# Shaping a minibinder against Drosophila LAMTOR3

This site on the Ragulator complex protein LAMTOR3 homolog from Drosophila melanogaster poses a mixed chemical problem. A strand edge offers backbone hydrogen bonds, while the surrounding helices and loops set aromatic and aliphatic side chains among polar ones. A binder has to cover the greasy surface without stranding polar groups away from water.

Target sequence: MSDDIKKYLDGLLQKVSGLYVIQITDRDGVPLLRVSQEKNVDFALMPSFIPTFTTACDQASKLGLGRNKTIISMYSNYQVVQMNKLPLILTFVGAENCNTGHILALEHQVDGYLEDIKQAVTEA

Starting minibinder, 88 residues: MAEKVKQVLEYDPNVIVLVVELNPKGEAKVSLTEDGEIDPKLLQEFLKTVRQFLKEHKEEVKKEGGDPDEVQVTVIPVPDNEEKRLRN

Co-folded model of the target and the binder:
Amino acid sequence: MSDDIKKYLDGLLQKVSGLYVIQITDRDGVPLLRVSQEKNVDFALMPSFIPTFTTACDQASKLGLGRNKTIISMYSNYQVVQMNKLPLILTFVGAENCNTGHILALEHQVDGYLEDIKQAVTEA
Amino acid sequence: MAEKVKQVLEYDPNVIVLVVELNPKGEAKVSLTEDGEIDPKLLQEFLKTVRQFLKEHKEEVKKEGGDPDEVQVTVIPVPDNEEKRLRN
Repeated sequence: MSDDIKKYLDGLLQKVSGLYVIQITDRDGVPLLRVSQEKNVDFALMPSFIPTFTTACDQASKLGLGRNKTIISMYSNYQVVQMNKLPLILTFVGAENCNTGHILALEHQVDGYLEDIKQAVTEA
Repeated sequence: MAEKVKQVLEYDPNVIVLVVELNPKGEAKVSLTEDGEIDPKLLQEFLKTVRQFLKEHKEEVKKEGGDPDEVQVTVIPVPDNEEKRLRN
């Protein structure tokens, strides 16, 4: 199961030009799965970013614009797209010029595996 | 930034995008892709969290040899598609 999911996610990395990492964590930032290209972007994946994202997502949902699930952080050299897929959090890291819409589209391609990952986490 | 918002809207043309742009002085410019009302108190709490997020990130960029003064953060909350249909 884990190897099949990793193979699929690796395929997604190759589909989107400039995408460096797909990571799935729980709400506390504990890494459950990660696939990456051979670019070091570990500095963008610090566990402390996850609770801050969760707080920001909750606050954004109160602004009267609808319930927020996604925050896109654009930095000078790369971008981070984080999605709240309770109880899991998706994090995508890509080059600054990576197409953000193509990253967003990956959500539905990952959704099919999230239930399997949720079951594995909840059985622990 | 306009290009990134365009890319988001090409993926989902029915979302409302909230854009927060921070300049090097830490001043925030906030805009929406559609008309909307935002409670100023709630917006300020959100902006505090965005600034904290940037502060934490700058420390990590500096550790990896990047230039933390060139970090520009734009936070684009993308609402769930189902909920936007209930708006004016």

The binder began with its third strand paired to the target's strand edge and its two helices against the flanking surfaces. All structures and outcomes here were computed, so real binding may differ.

## Mutant 1

Swapping binder Glu60 to Phe and Val61 to Met left predicted affinity about the same. The ring added target Phe49 to its neighbours Phe43 and Met46, and the methionine reached target Phe43 and Tyr78. Binder Glu64 lost Phe43, however, and the extra nonpolar contact brought no net benefit.

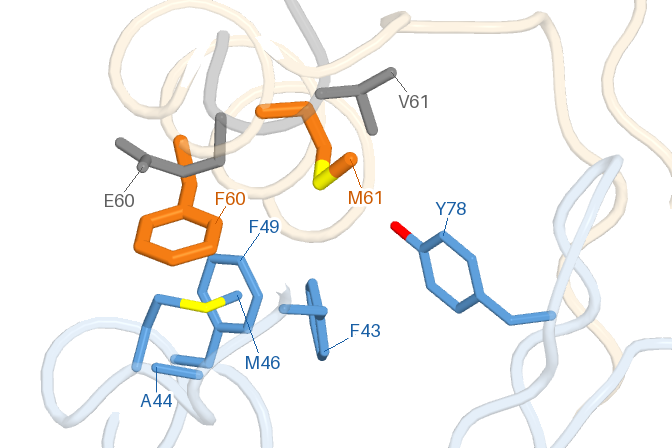
Glu60 to Phe and Val61 to Met near target Phe43, Met46, Phe49 and Tyr78, with old side chains gray, new ones orange and target residues blue. Throughout, dashed lines are the polar contacts of just the one model drawn; some don't hold up in repeat predictions, and the text doesn't count them.

## Mutant 2

With binder Glu60 to Tyr alone, predicted affinity increased. Glutamate had rested against target Phe43 and Met46, whereas tyrosine met Phe43, Leu45 and Tyr78. A ring with a polar tip may suit this partly exposed patch, at least in this background. This became the best design so far.

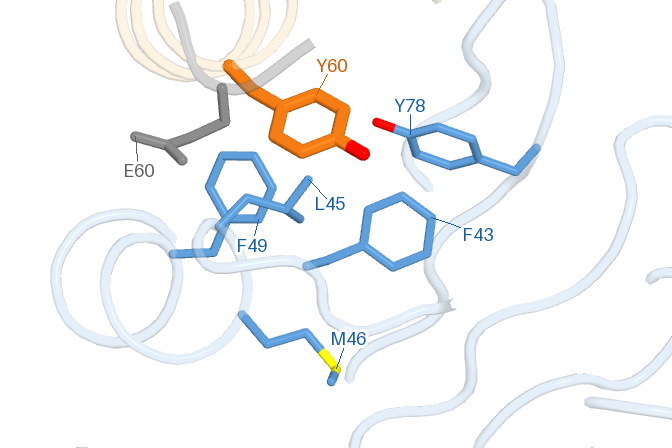
Glu60 to Tyr near target Phe43, Leu45, Met46 and Tyr78.

## Mutant 3

Binder Glu56 to Leu made no appreciable difference to the modelled interface. Leucine gave up a hydrogen bond to target Thr52 and lay against Ser48, Phe49 and Thr52, apparently an even trade.

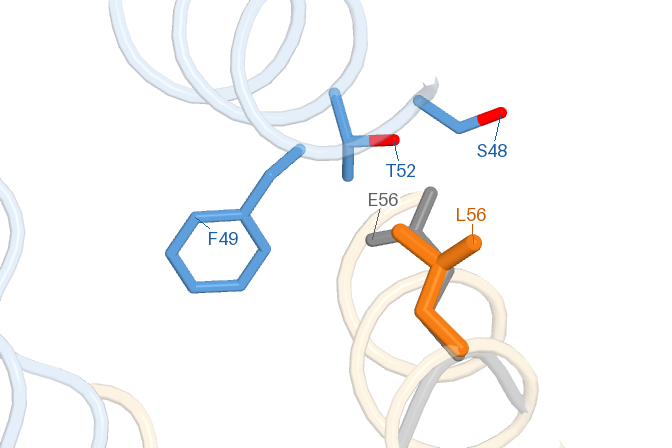
Glu56 to Leu beside target Ser48, Phe49 and Thr52.

## Mutant 4

Together, binder Glu45 to Asn, Thr49 to Pro and Glu56 to Ile gave a better predicted binder. Positions 45 and 49 lost their hydrogen bonds to target Gln59, though proline stayed against Thr55 and Ala56. Isoleucine dropped the bond to target Thr52 and covered Ser48 and Phe49. A less charged helix face may have cost less to bury, but no single swap can take the credit. All three were carried forward.

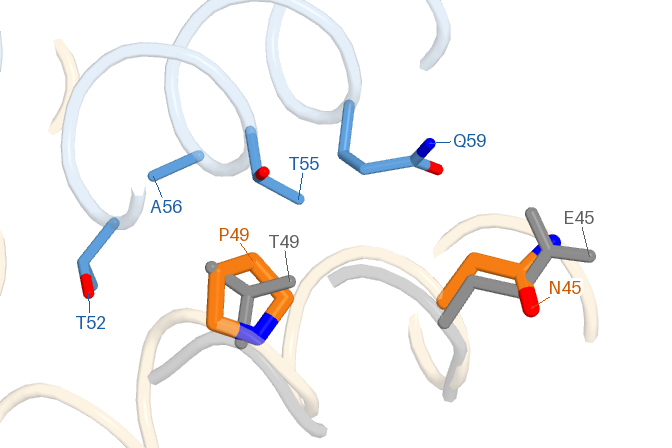
Thr49 to Pro and Glu45 to Asn near target Thr55, Ala56 and Gln59.

## Mutant 5

After binder Gln7 to Glu, Ile56 to Leu and Pro77 to Gly, predicted affinity held level. Glutamate preserved the hydrogen bond to the backbone of target Thr100, and leucine covered the same residues as isoleucine. Glycine surrendered proline's contact with target Ala60, which seemed dispensable here.

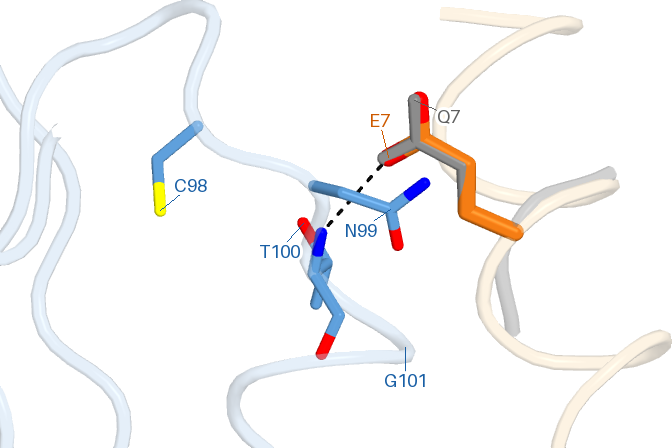
Gln7 to Glu beside target Asn99 and Thr100.

## Mutant 6

The mutant with Val8 to Ile and Val75 to Ile was an equivalent predicted binder. Its Ile8 reached target Ile72 as well as Leu104, and its Ile75 stayed on target Ser73. Meanwhile binder Phe53 lost target Phe49, perhaps offsetting the gain.

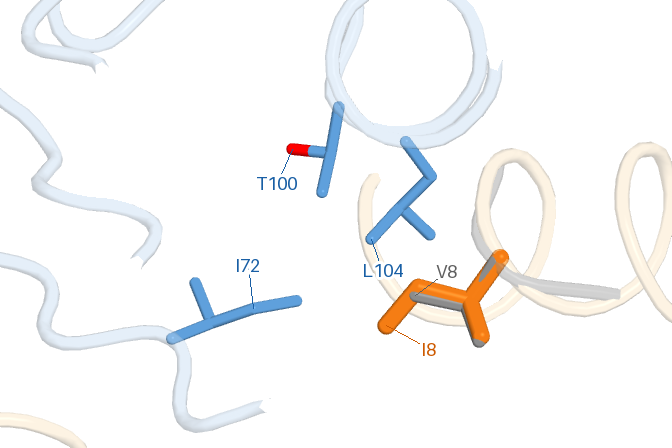
Val8 to Ile among target Ile72, Thr100 and Leu104.

## Mutant 7

Binder Gly36 to Lys and Pro77 to Ala improved the modelled interface slightly. Where glycine had made no steady contact, lysine hydrogen-bonded to the backbone of target Gly64 and lay along Leu65. Alanine only grazed target Ala60, which proline had contacted more fully. The new loop contact is a plausible cause, although the swaps were not separated. Both joined the best design so far.

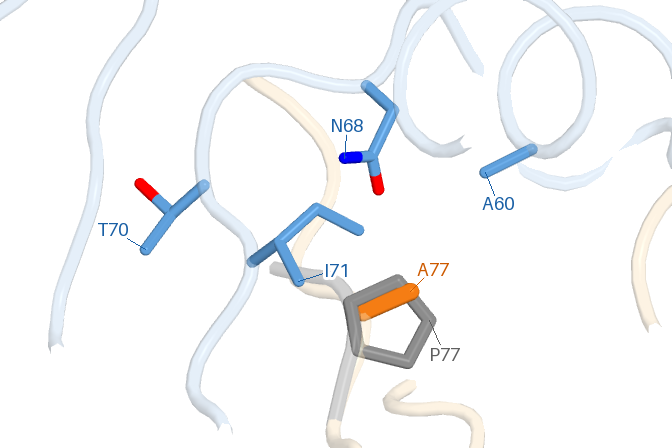
Pro77 to Ala near target Ala60, Asn68, Thr70 and Ile71.

## Mutant 8

Changing binder Tyr11 to Met and Lys84 to Trp hardly moved predicted affinity. Methionine remained on target Leu104 and Ala105 but lacked tyrosine's hydrogen bonds to Glu107, His108 and the Leu104 backbone. Tryptophan engaged target Leu65 and Gly66 from a previously idle position, so loss and gain may have cancelled.

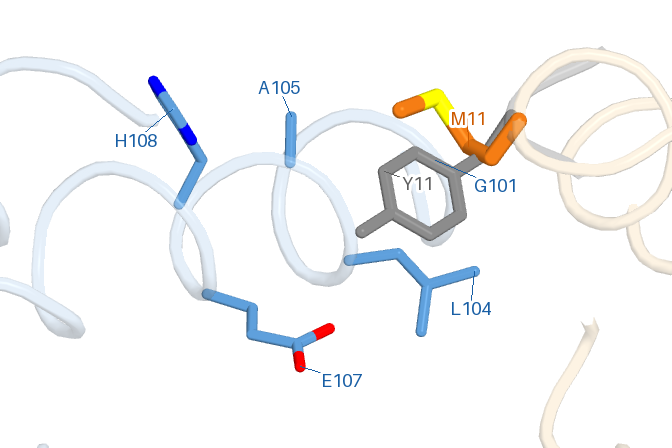
Tyr11 to Met beside target Leu104, Ala105, Glu107 and His108.

## Mutant 9

With binder Leu43 to Asn and Phe53 to Gln, the modelled interface was no better or worse. Position 43 only brushed target Leu63 either way. Glutamine kept target Phe49 and Thr52 as neighbours and lost Ile71, while new hydrogen bonds to Thr52 and Ser73 possibly compensated for the missing ring.

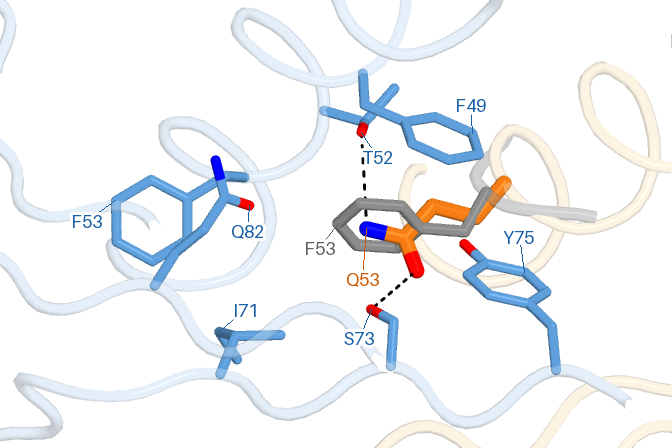
Phe53 to Gln among target Phe49, Thr52, Ile71 and Ser73.

## Mutant 10

Binder Lys4 to Met, Val78 to Asn and Pro79 to His yielded a comparable predicted binder. Methionine forfeited lysine's hydrogen bonds to target Glu96, Cys98 and Thr100. Asparagine retained backbone pairing with target Thr70 but not valine's packing there. Histidine perhaps restored the balance by bonding to the backbone of target Ala60 and reaching Asn68.

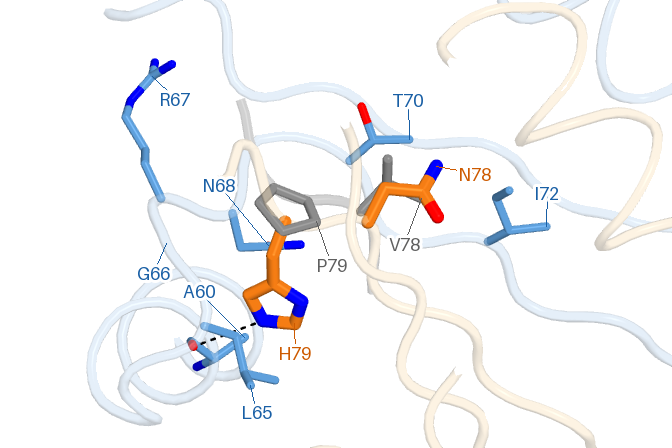
Pro79 to His and Val78 to Asn near target Ala60, Leu65, Asn68 and Thr70.

## Mutant 11

On swapping binder Lys4 to Leu, Gln7 to Ser and Tyr11 to Val, predicted affinity decreased. All three positions lost their hydrogen bonds, which had spanned target Glu96 to His108. Leucine still touched target Met74 and valine Leu104, but serine made little contact. The first helix probably needed some of that reach and polarity, though the individual costs are unknown.

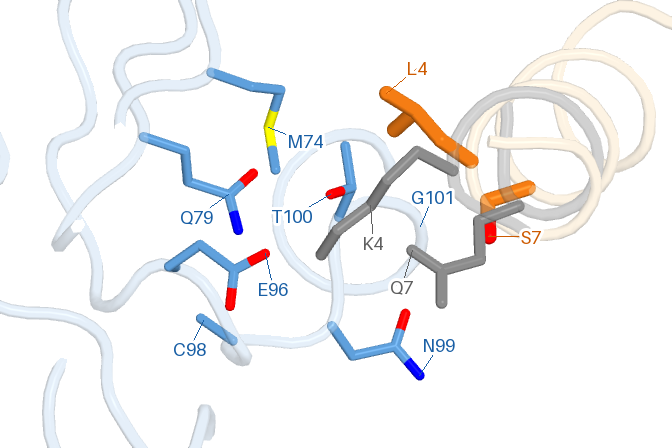
Lys4 to Leu and Gln7 to Ser near target Met74, Glu96, Cys98 and Thr100.

## Mutant 12

Binder Val8 to Ile, now alone, left predicted affinity steady. The larger side chain added target Ile72 and Thr100 to its Leu104 contact. Nearby, binder Tyr11 lost its bond to that leucine's backbone, suggesting that contacts were merely redistributed.

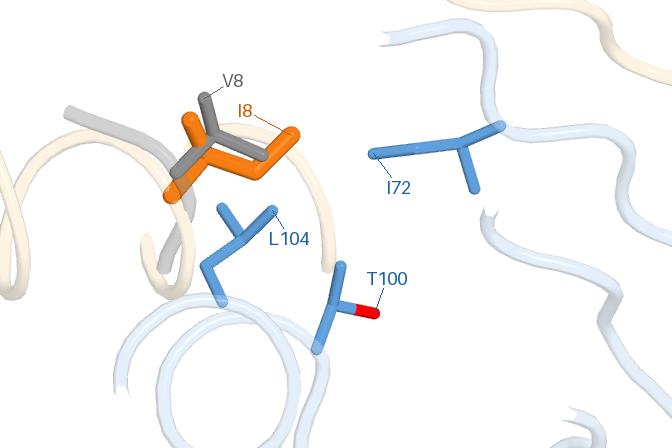
Val8 to Ile beside target Ile72, Thr100 and Leu104.

## Mutant 13

The single binder swap Val75 to Ile was neutral for the modelled interface. Isoleucine settled against target Ser73, which valine had only skimmed in this background, while neighbouring binder Thr74 lost its packing against target Met74.

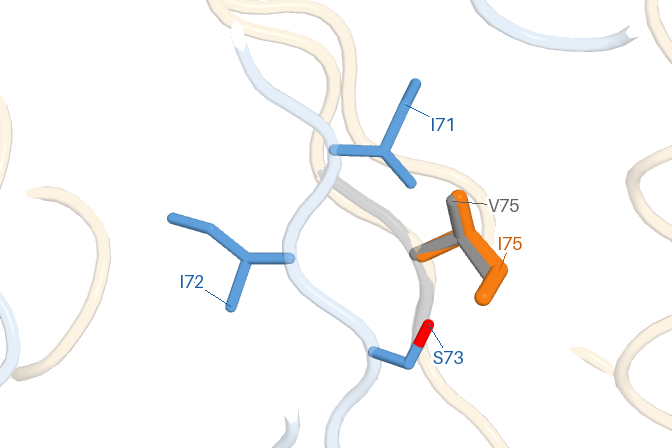
Val75 to Ile opposite target Ile71, Ile72 and Ser73.

## Mutant 14

Combining binder Gln52 to Lys with Val73 to Thr produced a slightly poorer predicted binder. Lysine largely lost glutamine's contact with target Thr52. Threonine stayed against target Tyr75 but put a hydroxyl where a methyl had been. Either looser packing or burial of that hydroxyl could explain the small decline.

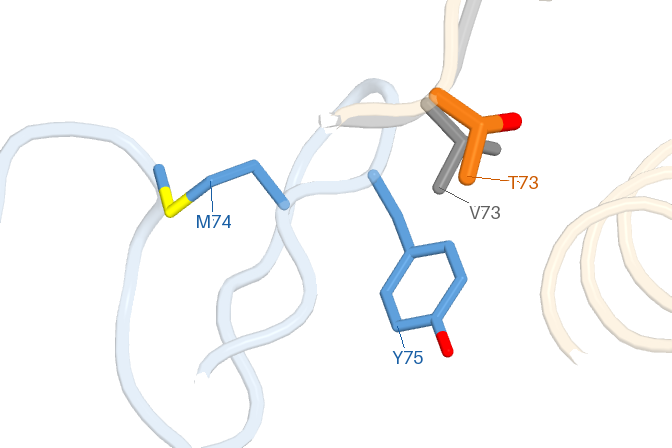
Val73 to Thr beside target Met74 and Tyr75.

## Mutant 15

With binder Asn45 to Asp and Tyr60 to Phe, the modelled interface deteriorated. Position 45 remained marginal to target Gln59, and phenylalanine kept target Phe43 and Tyr78 while adding Asn40. The whole binder shifted, however, and its Lys36 let go of target Gly64 and Leu65. The local contacts do not reveal whether the added charge or the missing hydroxyl mattered.

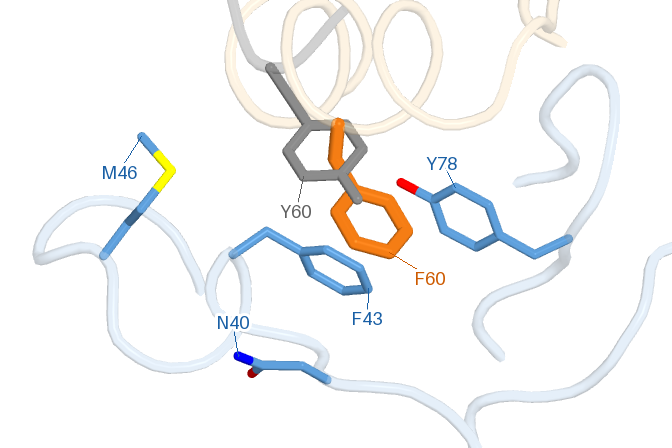
Tyr60 to Phe near target Asn40, Phe43, Met46 and Tyr78.

## Mutant 16

Binder Thr74 to Tyr and Asp80 to His had little effect on predicted affinity. They preserved the backbone hydrogen bonds to target Met74 and Arg67, respectively. Aspartate's salt bridge to target Lys69 disappeared without an evident net cost.

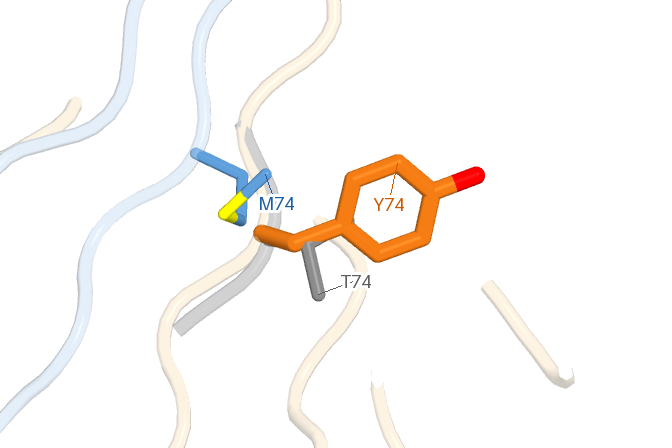
Thr74 to Tyr against target Met74.

## Mutant 17

Binder Thr74 to Trp made for a poorer predicted binder. The backbone at this position paired with target Ile72 instead of Met74, and binder Lys4, Lys36 and Tyr60 lost packing against target Met74, Leu65 and Tyr78, respectively. Since tyrosine had been tolerated, the still larger indole may have forced the strand out of register.

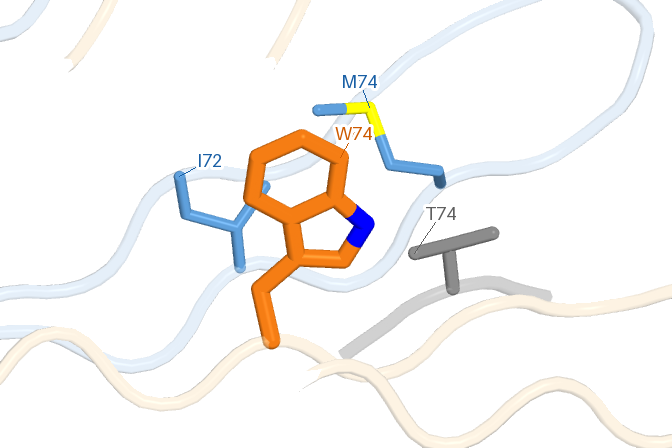
Thr74 to Trp near target Ile72 and Met74, with the old binder laid onto the new pose.

## Mutant 18

Following binder Tyr11 to Asn, Pro49 to Ala and Tyr60 to Glu, predicted affinity was essentially unchanged. Asparagine lost tyrosine's hydrogen bonds and touched only target Leu104, while alanine matched proline on target Thr55 and Ala56. Glutamate left target Phe43 but met Leu45 and hydrogen-bonded to Tyr78. That bond, absent from the starting design, may have helped it stand in for tyrosine.

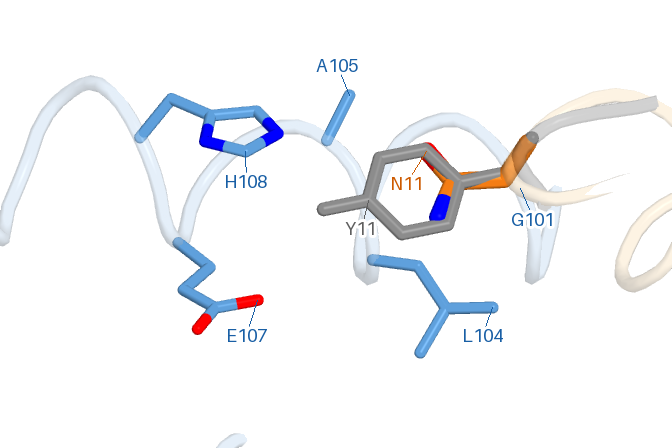
Tyr11 to Asn near target Leu104, Glu107 and His108.

## Mutant 19

Swapping binder Pro79 to Phe and Glu82 to Pro gave a similar predicted binder. The ring extended beyond target Leu65 and Gly66 to Ala60 and Asn68, while position 82 lost its faint contact with target Arg67. Binder Lys36 also lost its bond to target Gly64, possibly offsetting the added packing.

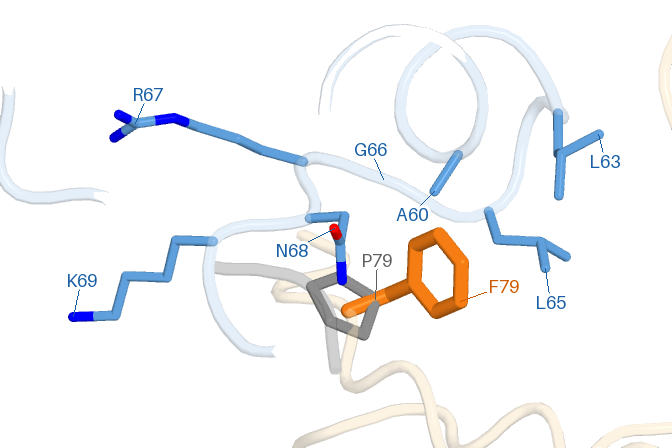
Pro79 to Phe among target Ala60, Leu65, Gly66 and Asn68.

## The best design and what this target wants

Mutant 7 was the best overall, and a far better predicted binder than the start. It carried Gly36 to Lys, Glu45 to Asn, Thr49 to Pro, Glu56 to Ile, Glu60 to Tyr and Pro77 to Ala.

Final sequence: MAEKVKQVLEYDPNVIVLVVELNPKGEAKVSLTEDKEIDPKLLQNFLKPVRQFLKIHKEYVKKEGGDPDEVQVTVIAVPDNEEKRLRN

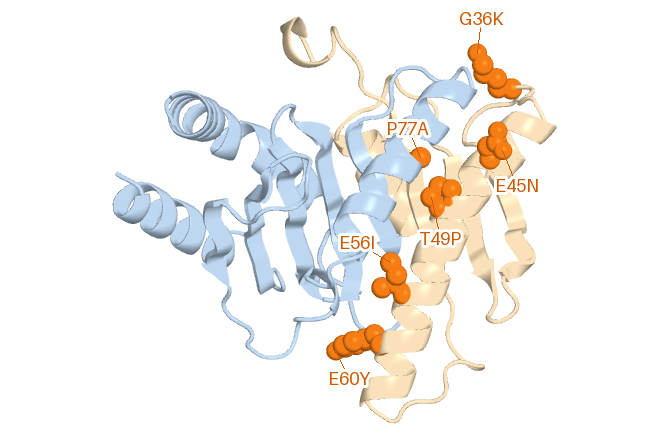
The final complex, with the target pale blue, the binder pale orange and side chains that differ from the start as orange spheres.

The predictions favored a strand held in register, with the backbones of binder residues 74, 76, 78 and 80 paired to target Met74, Ile72, Thr70 and Arg67. Binder position 74 accepted threonine or tyrosine, and extra bulk at 8, 75 or 79 brought no net gain.

On the binder's second helix they favored a largely nonpolar face: Phe46 against target Ala56 through Leu63, a compact residue at 49, and isoleucine or leucine at 56. Binder position 53 accepted a ring or a hydrogen-bonding glutamine. Tyrosine at 60 was the only swap to raise predicted affinity by itself, although glutamate was tolerated there alongside other changes.

On the first helix, the preference was for long side chains able to hydrogen-bond, namely binder Lys4, Gln7 and Tyr11. Each could be replaced in some combination, but the modelled interface deteriorated when all three lost their bonds. Around target Leu65, the best design combined aliphatic contacts with a lysine at binder position 36.

The predictions argued against tryptophan at binder position 74, against Asp45 together with Phe60 and, more mildly, against Lys52 together with Thr73.